# Antibody mutants against the FeoA domain of a ferrous iron transporter

The target was a bacterial ferrous iron transporter FeoA subunit domain protein: MSISLDRIPAGKIVRILRIEGGLRCRQCLADLGVLPGETIKIIRSAPFAGPILAEVNGTKFMLGRGMATKVIVEDID

The starting antibody Fv, with its heavy chain (HC) and light chain (LC) each numbered sequentially: VH: QVQLQESGPGLVKPSETLSLTCTVSGFSVSDYSLHWVRQAPGKGLEWLGVIYYGGITFYNTPFTSRLTISVDTSKNQFSLKLSSVTAADTAVYYCARSSKFPLDHWGQGTLVTVSS VL: EIVLTQSPDFQSVTPKEKVTITCRASQSVRRFLHWYQQKPDQSPKLLIKHISKSVSGIPSRFSGSGSGTDFTLTINSLEAEDAATYYCQQSLKLPETFGQGTKLEIK

Nothing here was measured in a lab; all structures and binding effects were computational predictions.

## LC Arg30Asn, Arg31Lys and Ser91Arg

Predicted affinity was higher with LC Arg30Asn, Arg31Lys and Ser91Arg, and this mutant replaced the starting design as the reference, the base for further mutation and comparison. In CDR-L1, LC Arg30 had formed a salt bridge with target Glu55 but sat near the like charge of target Lys41. The neutral asparagine rested against target Ile13 instead. LC Lys31 made a new salt bridge with target Asp77, and LC Phe32 extended its packing to target Ile76 and Asp77.

LC Arg91 kept the backbone hydrogen bond to target Arg15, though it brought two positive charges together, and LC Lys93 lost its salt bridge with target Glu38. A better fit of CDR-L1 may have outweighed those costs.

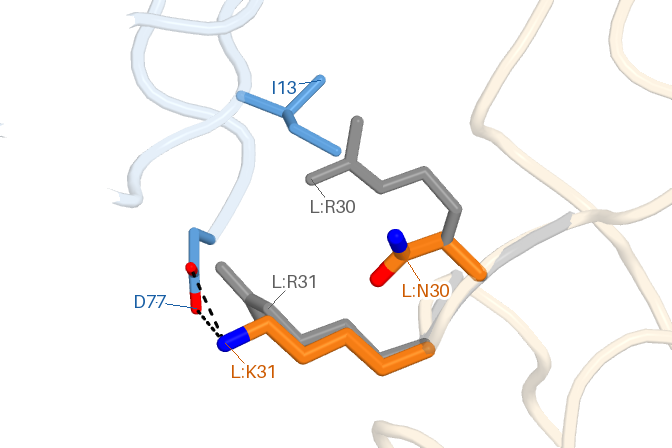
LC Arg30Asn and Arg31Lys, with old side chains in gray, new ones in orange and target Ile13 and Asp77 in blue, the old binder overlaid on the new pose. Dashes in these pictures mark polar contacts in a single prediction; the text follows the consensus of the predictions, so the two can differ.

## LC Phe32Leu and Leu92Asn

Pairing LC Phe32Leu with Leu92Asn left computed binding about level, so the reference stayed. Leucine lost the ring's packing on target Ile13, Ile76 and Asp77, and the LC Lys31 salt bridge went too. LC Asn92 hydrogen-bonded to target Thr39 in place of the old backbone bond to target Arg15. That, with new packing by HC Tyr52 and Phe101, may have compensated.

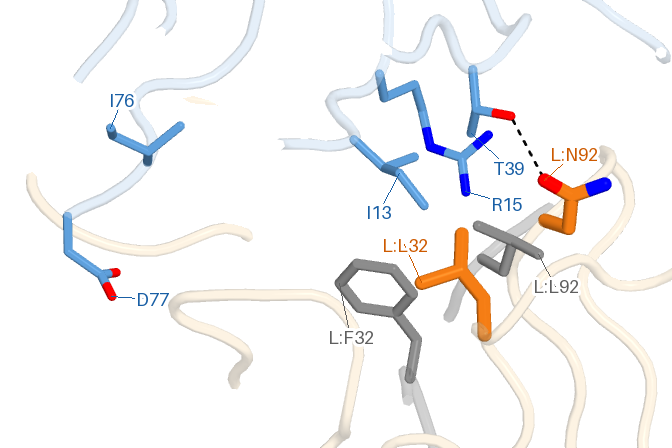
LC Leu92Asn and Phe32Leu beside target Ile13, Arg15, Thr39, Ile76 and Asp77.

## HC Tyr53Ser and Phe58Leu, LC Phe32Leu

Computed binding went down with HC Tyr53Ser, HC Phe58Leu and LC Phe32Leu. Each removed an aromatic ring: HC Tyr53 from target Met1 and Ser2, HC Phe58 from target Pro36 and Gly37, and LC Phe32 from the patch around target Ile13. The smaller replacements made glancing contact at most, and LC Lys31 again let go of target Asp77. Lost packing was the likely cause.

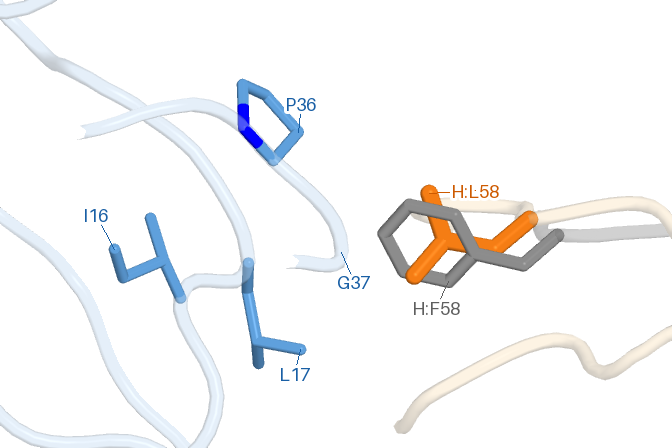
HC Phe58Leu near target Ile16, Leu17, Pro36 and Gly37.

## LC Phe32Ile, Leu92His and Lys93Tyr

The mutant carrying LC Phe32Ile, Leu92His and Lys93Tyr had lower predicted affinity. LC Ile32 found no stable contact, suggesting that hydrophobicity alone could not replace a flat ring, and the neighbouring salt bridge to target Asp77 disappeared. LC His92 lay against target Ile13 and Thr39 but lacked the backbone bond to target Arg15, while LC Tyr93 gave up lysine's hydrogen bond to target Asn57.

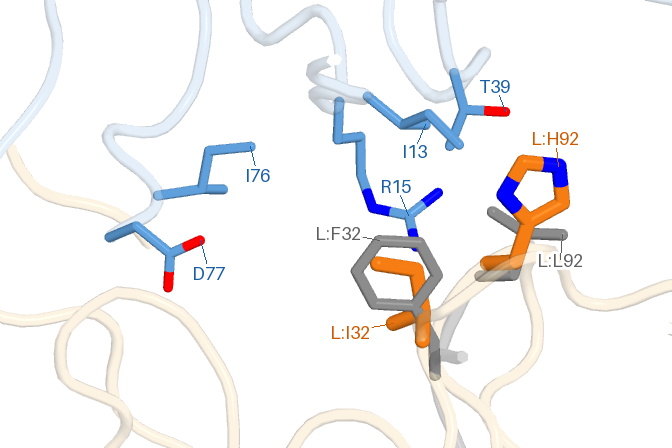
LC Leu92His and Phe32Ile with target Ile13, Arg15, Thr39, Ile76 and Asp77.

## HC Ser33Tyr and Phe58Met

HC Ser33Tyr and Phe58Met together lowered predicted affinity. Where serine had only brushed target Glu74, tyrosine packed against it and hydrogen-bonded to the backbone of target Met1. LC Glu96 also gained a salt bridge with target Arg15. HC Met58, however, held target Pro36 without covering Gly37. The missing ring may have mattered, but the contacts did not clearly explain the decline.

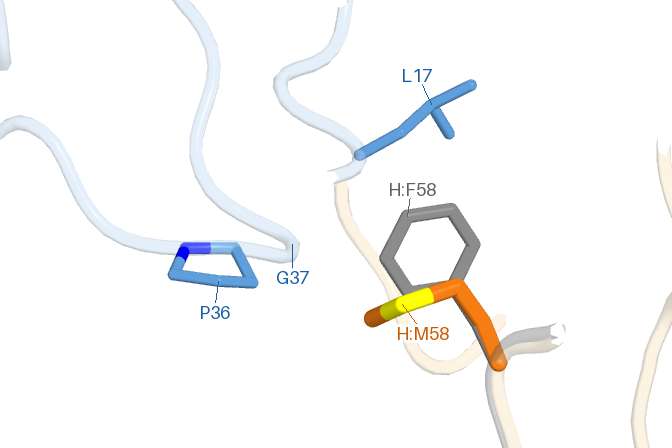
HC Phe58Met with target Leu17, Pro36 and Gly37, the old binder overlaid on the new pose.

## HC Tyr53Ser and Lys100His

With HC Tyr53Ser and Lys100His, predicted affinity was essentially unchanged, and neither was kept. Histidine leaned on target Asp75 as lysine had. Serine abandoned the tyrosine's packing and hydrogen bonds at target Met1 and Ser2, which suggested that this ring's hold on the N-terminus contributed little.

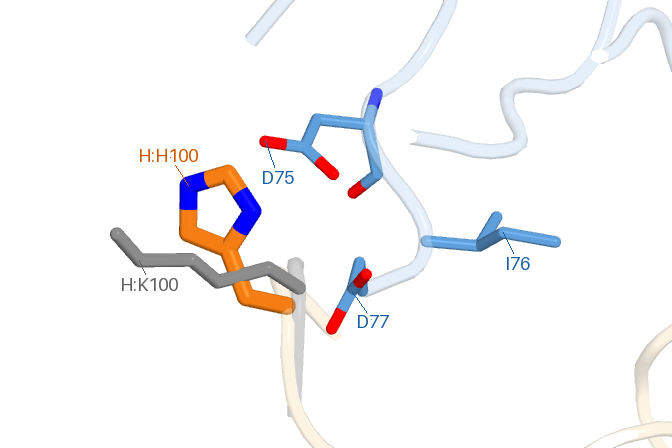
HC Lys100His next to target Asp75, Ile76 and Asp77.

## HC Asp31Tyr, LC Lys93Ala and Leu94Arg

Computed binding fell sharply with HC Asp31Tyr, LC Lys93Ala and LC Leu94Arg. The mutant could not be placed reliably, leaving only the old contacts as clues. HC Asp31 had merely grazed target Met1, whereas LC Lys93 had bonded to target Asn57 and LC Leu94 had packed against target Arg15 and Gly37. Putting an arginine beside target Arg15 plausibly traded packing for repulsion.

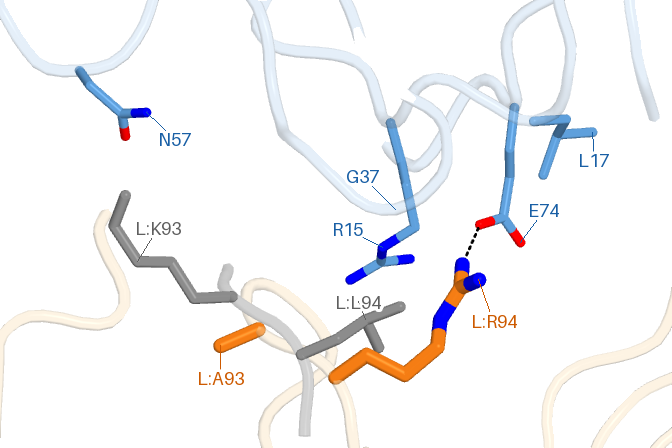
LC Leu94Arg and Lys93Ala with target Arg15, Leu17, Gly37, Asn57 and Glu74.

## HC Tyr53Val and Phe58Ile, LC Leu92Asp

HC Tyr53Val, HC Phe58Ile and LC Leu92Asp gave much lower predicted affinity. No dependable pose emerged, so any explanation was tentative. The rings over the target's N-terminus and its Pro36 and Gly37 were gone, and a charged aspartate, costly to bury, replaced the leucine that had rested on target Thr39.

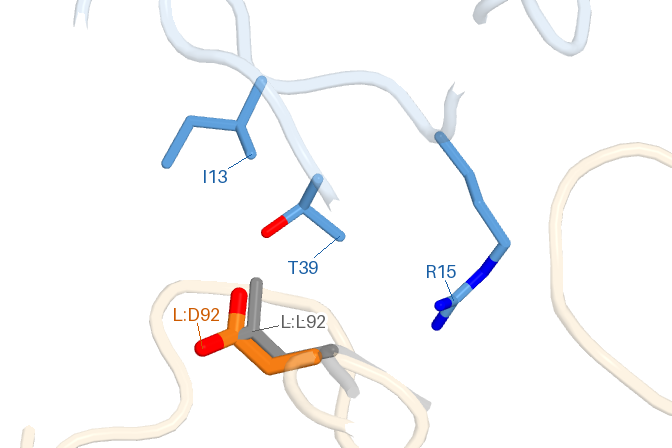
LC Leu92Asp with target Ile13, Arg15 and Thr39.

## HC Ile56Val, LC Lys31Arg

Computed binding went up with HC Ile56Val and LC Lys31Arg, and both entered the reference. The arginine, which restored the starting residue, kept the salt bridge with target Asp77 and added a hydrogen bond to the backbone of target Gly11. Its broad guanidinium group can serve separate partners more readily than lysine's amine. The shorter valine loosened contact with target Leu17 and Arg18, making arginine the likelier contributor, though neither was tested alone.

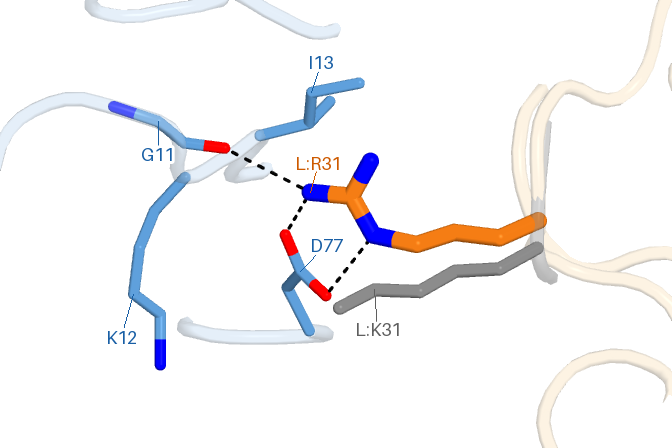
LC Lys31Arg among target Gly11, Lys12, Ile13 and Asp77.

## HC Ser99Met, LC Asn30Gln and Lys93Ser

A large drop in predicted affinity followed HC Ser99Met, LC Asn30Gln and LC Lys93Ser. Methionine added bulk to CDR-H3 without gaining a firm contact, glutamine drew back from target Ile13, and serine was apparently too short to reach target Asn57. Hydrogen bonds from HC Ser33 to target Glu74 and from LC His50 to the backbone of target Ile76 also vanished, hinting at a wider shift.

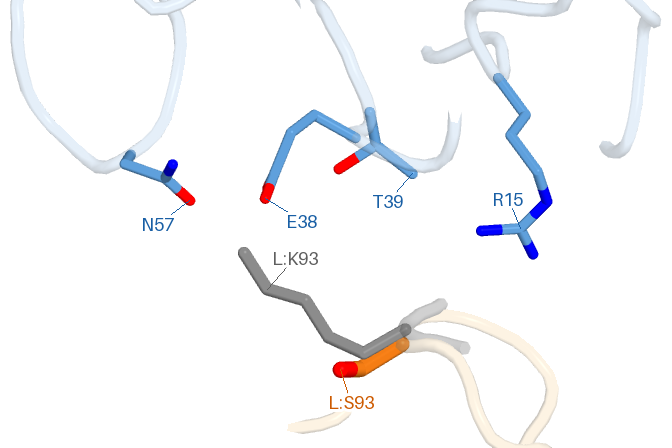
LC Lys93Ser near target Arg15, Glu38, Thr39 and Asn57.

## HC Phe58Asn and Ser99Asp, LC Asn30Ser

Combining HC Phe58Asn, HC Ser99Asp and LC Asn30Ser sent computed binding far down. HC Asn58 only skimmed target Pro36 and Gly37, which the ring had covered, and LC Ser30 had little hold on target Ile13. HC Asp99 sat at the fringe of target Asp75, where a second negative charge may have compounded the lost packing.

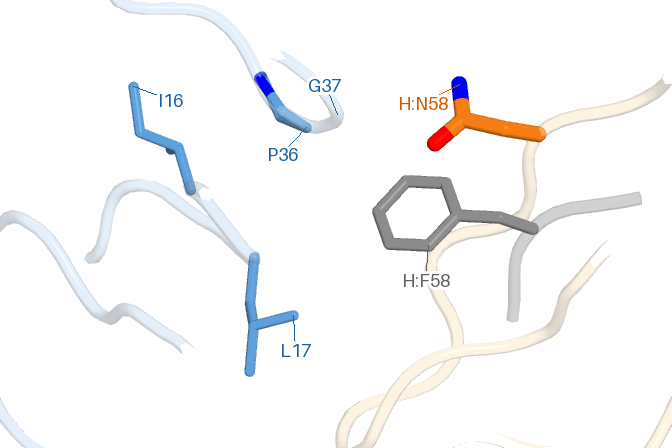
HC Phe58Asn with target Ile16, Leu17, Pro36 and Gly37.

## HC Ser30Gln and Asp31Ser, LC Lys93Leu

Predicted affinity was lower for HC Ser30Gln, HC Asp31Ser and LC Lys93Leu. Both HC positions withdrew from target Met1, which the aspartate had packed against and the serine had lightly touched. LC Leu93, with no polar tip, could not hydrogen-bond to target Asn57 and gained only faint contact with target Arg15 and Thr39. Either loss could have contributed.

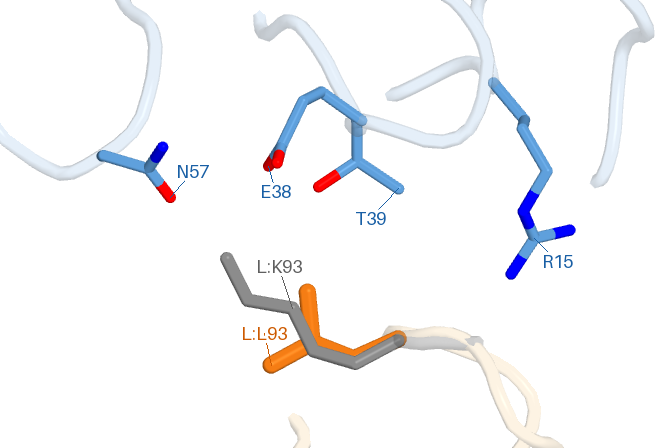
LC Lys93Leu beside target Arg15, Glu38, Thr39 and Asn57.

## HC Val56Thr and Phe58Ser, LC Arg91Ser

HC Val56Thr, HC Phe58Ser and LC Arg91Ser reduced computed binding steeply. The pose was too uncertain to assign new contacts. The HC mutations put small polar groups where hydrophobic ones had faced target Leu17, Pro36 and Gly37. That seemed the more probable problem, since LC Ser91 had managed the backbone bond to target Arg15 in the starting design.

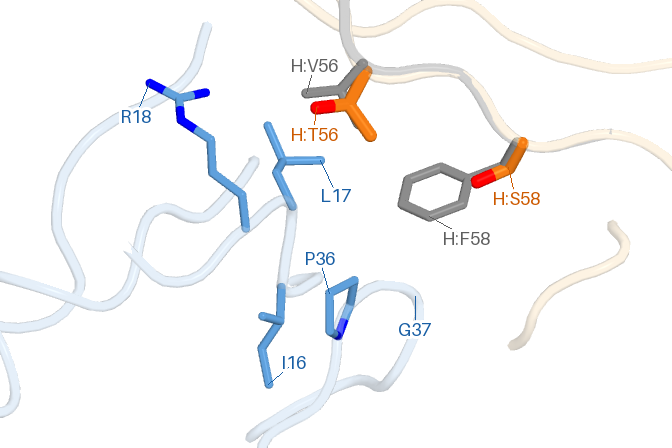
HC Phe58Ser and Val56Thr with target Leu17, Arg18, Pro36 and Gly37, the mutant overlaid on the earlier design's pose.

## HC Lys100His, LC Arg31Pro and Leu94Thr

The mutant with HC Lys100His, LC Arg31Pro and LC Leu94Thr had far lower predicted affinity. Proline could reproduce neither of arginine's links to target Gly11 and Asp77, and threonine stayed on target Arg15 but lost Gly37. HC His100 slipped off target Asp75, although its earlier tolerance pointed more toward the LC mutations. A regained salt bridge between LC Lys93 and target Glu38 was evidently not enough to compensate.

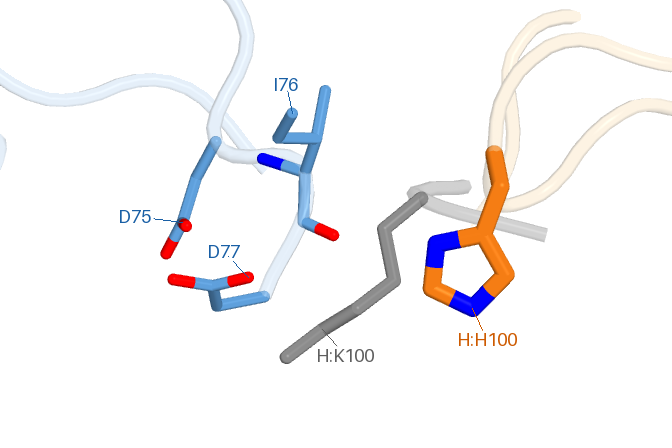
HC Lys100His alongside target Asp75, Ile76 and Asp77.

## HC Ser30Thr, LC Phe32Arg

Computed binding declined with HC Ser30Thr and LC Phe32Arg. The local contacts did not show why: threonine stayed at the edge of target Met1, while arginine kept the ring's packing partners and added a salt bridge with target Asp77. The cost may have arisen elsewhere, as HC Ser33 lost its bond to target Glu74 and HC Lys100 left target Asp75.

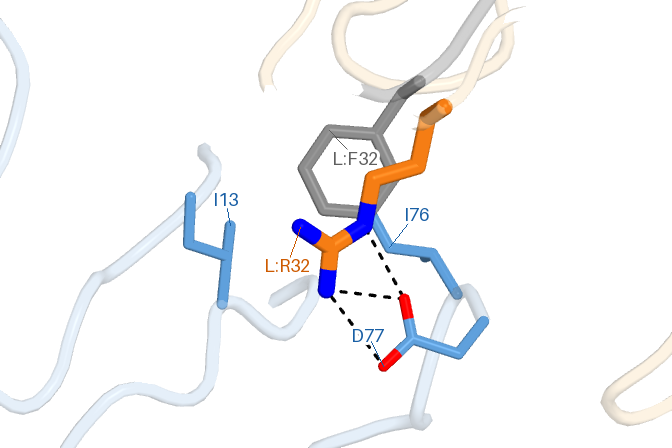
LC Phe32Arg with target Ile13, Ile76 and Asp77.

## HC Tyr52Asn and Phe58Gln, LC Arg91Met

Predicted affinity was much lower after HC Tyr52Asn, HC Phe58Gln and LC Arg91Met. HC Asn52 still met target Leu17 but no longer spanned across to Glu74. HC Gln58 exchanged ring packing for a hydrogen bond to the backbone of target Pro36. LC Met91 preserved the backbone bond to target Arg15, while LC Arg31 lost its bond to target Gly11. Amides appeared to be poor substitutes for these CDR-H2 rings.

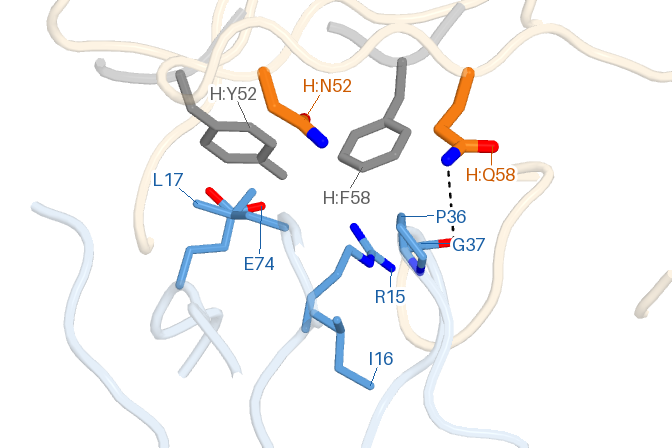
HC Phe58Gln and Tyr52Asn near target Arg15, Leu17, Pro36, Gly37 and Glu74.

## HC Tyr53Asp and Phe101Arg, LC Asn30Glu

HC Tyr53Asp, HC Phe101Arg and LC Asn30Glu raised predicted affinity, and this mutant became the reference. In the preceding reference, HC Tyr53 had no longer held the target. The compact aspartate settled against target Ser2 and hydrogen-bonded to both its backbone and side chain. HC position 101 made no lasting contact before or after, and LC Glu30 packed against target Ile13 as asparagine had.

The new bonds may have outweighed those lost by HC Ser33 and LC His50, but the gain could not be assigned to one mutation.

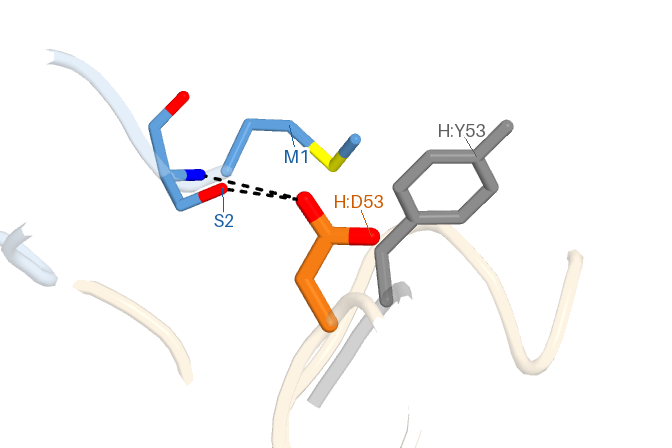
HC Tyr53Asp beside target Met1 and Ser2.

## HC Tyr52Asp, LC Arg91Leu

With HC Tyr52Asp and LC Arg91Leu, computed binding dropped heavily. No trustworthy pose was found. HC Tyr52 had hydrogen-bonded to target Arg15 while lying across target Arg15, Leu17 and Glu74. Aspartate probably could not cover that surface and may have been repelled by the glutamate. LC Arg91 had bonded to target Arg15 through the backbone, so the effect of leucine was harder to judge.

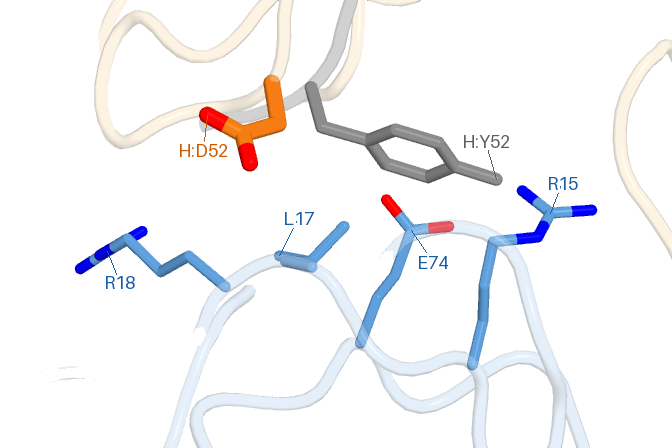
HC Tyr52Asp with target Arg15, Leu17, Arg18 and Glu74.

## The final design

The best design differed from the start by HC Tyr53Asp, Ile56Val and Phe101Arg, and by LC Arg30Glu and Ser91Arg. Its predicted affinity was far higher than the starting design's, and its interface was modelled with moderate confidence.

Final sequence: VH: QVQLQESGPGLVKPSETLSLTCTVSGFSVSDYSLHWVRQAPGKGLEWLGVIYDGGVTFYNTPFTSRLTISVDTSKNQFSLKLSSVTAADTAVYYCARSSKRPLDHWGQGTLVTVSS VL: EIVLTQSPDFQSVTPKEKVTITCRASQSVERFLHWYQQKPDQSPKLLIKHISKSVSGIPSRFSGSGSGTDFTLTINSLEAEDAATYYCQQRLKLPETFGQGTKLEIK

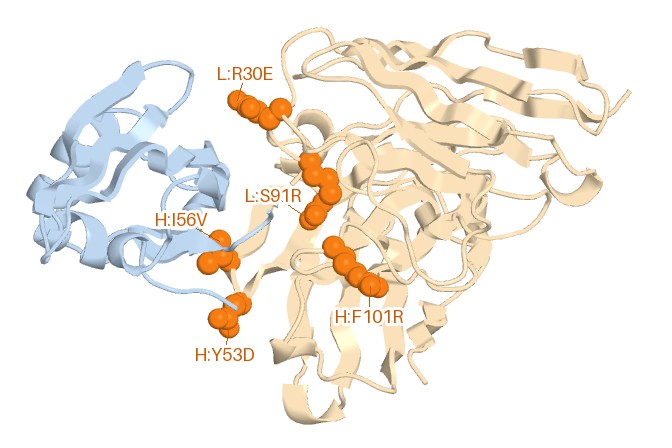
The whole final complex, with the target in pale blue, the binder in pale orange and side chains that differ from the start as orange spheres.

## What this target wants from a binder

The predictions favored three aromatic anchors: HC Tyr52 across target Arg15, Leu17 and Glu74, HC Phe58 on target Pro36 and Gly37, and LC Phe32 on target Ile13, Ile76 and Asp77. Every mutant that replaced either HC ring had lower predicted affinity, while loss of the LC ring was tolerated only alongside LC Leu92Asn.

Around these, they favored LC Arg31 linking target Gly11 and Asp77, and a short hydrogen-bonding HC Asp53 at target Ser2. In CDR-L3, the preferred pattern was backbone bonds from LC Arg91 and Leu92 to target Arg15, a long polar LC Lys93 reaching target Asn57, and a hydrophobic LC Leu94 over target Arg15 and Gly37. At LC position 30, the improved designs carried asparagine or glutamate against target Ile13.

Because mutations always came in groups, these preferences remained inferences. On that evidence, the predictions argued against shrinking the aromatic anchors, removing the polar reach of LC positions 31 and 93, or putting arginine at LC positions 32 and 94, even where it offered an extra salt bridge.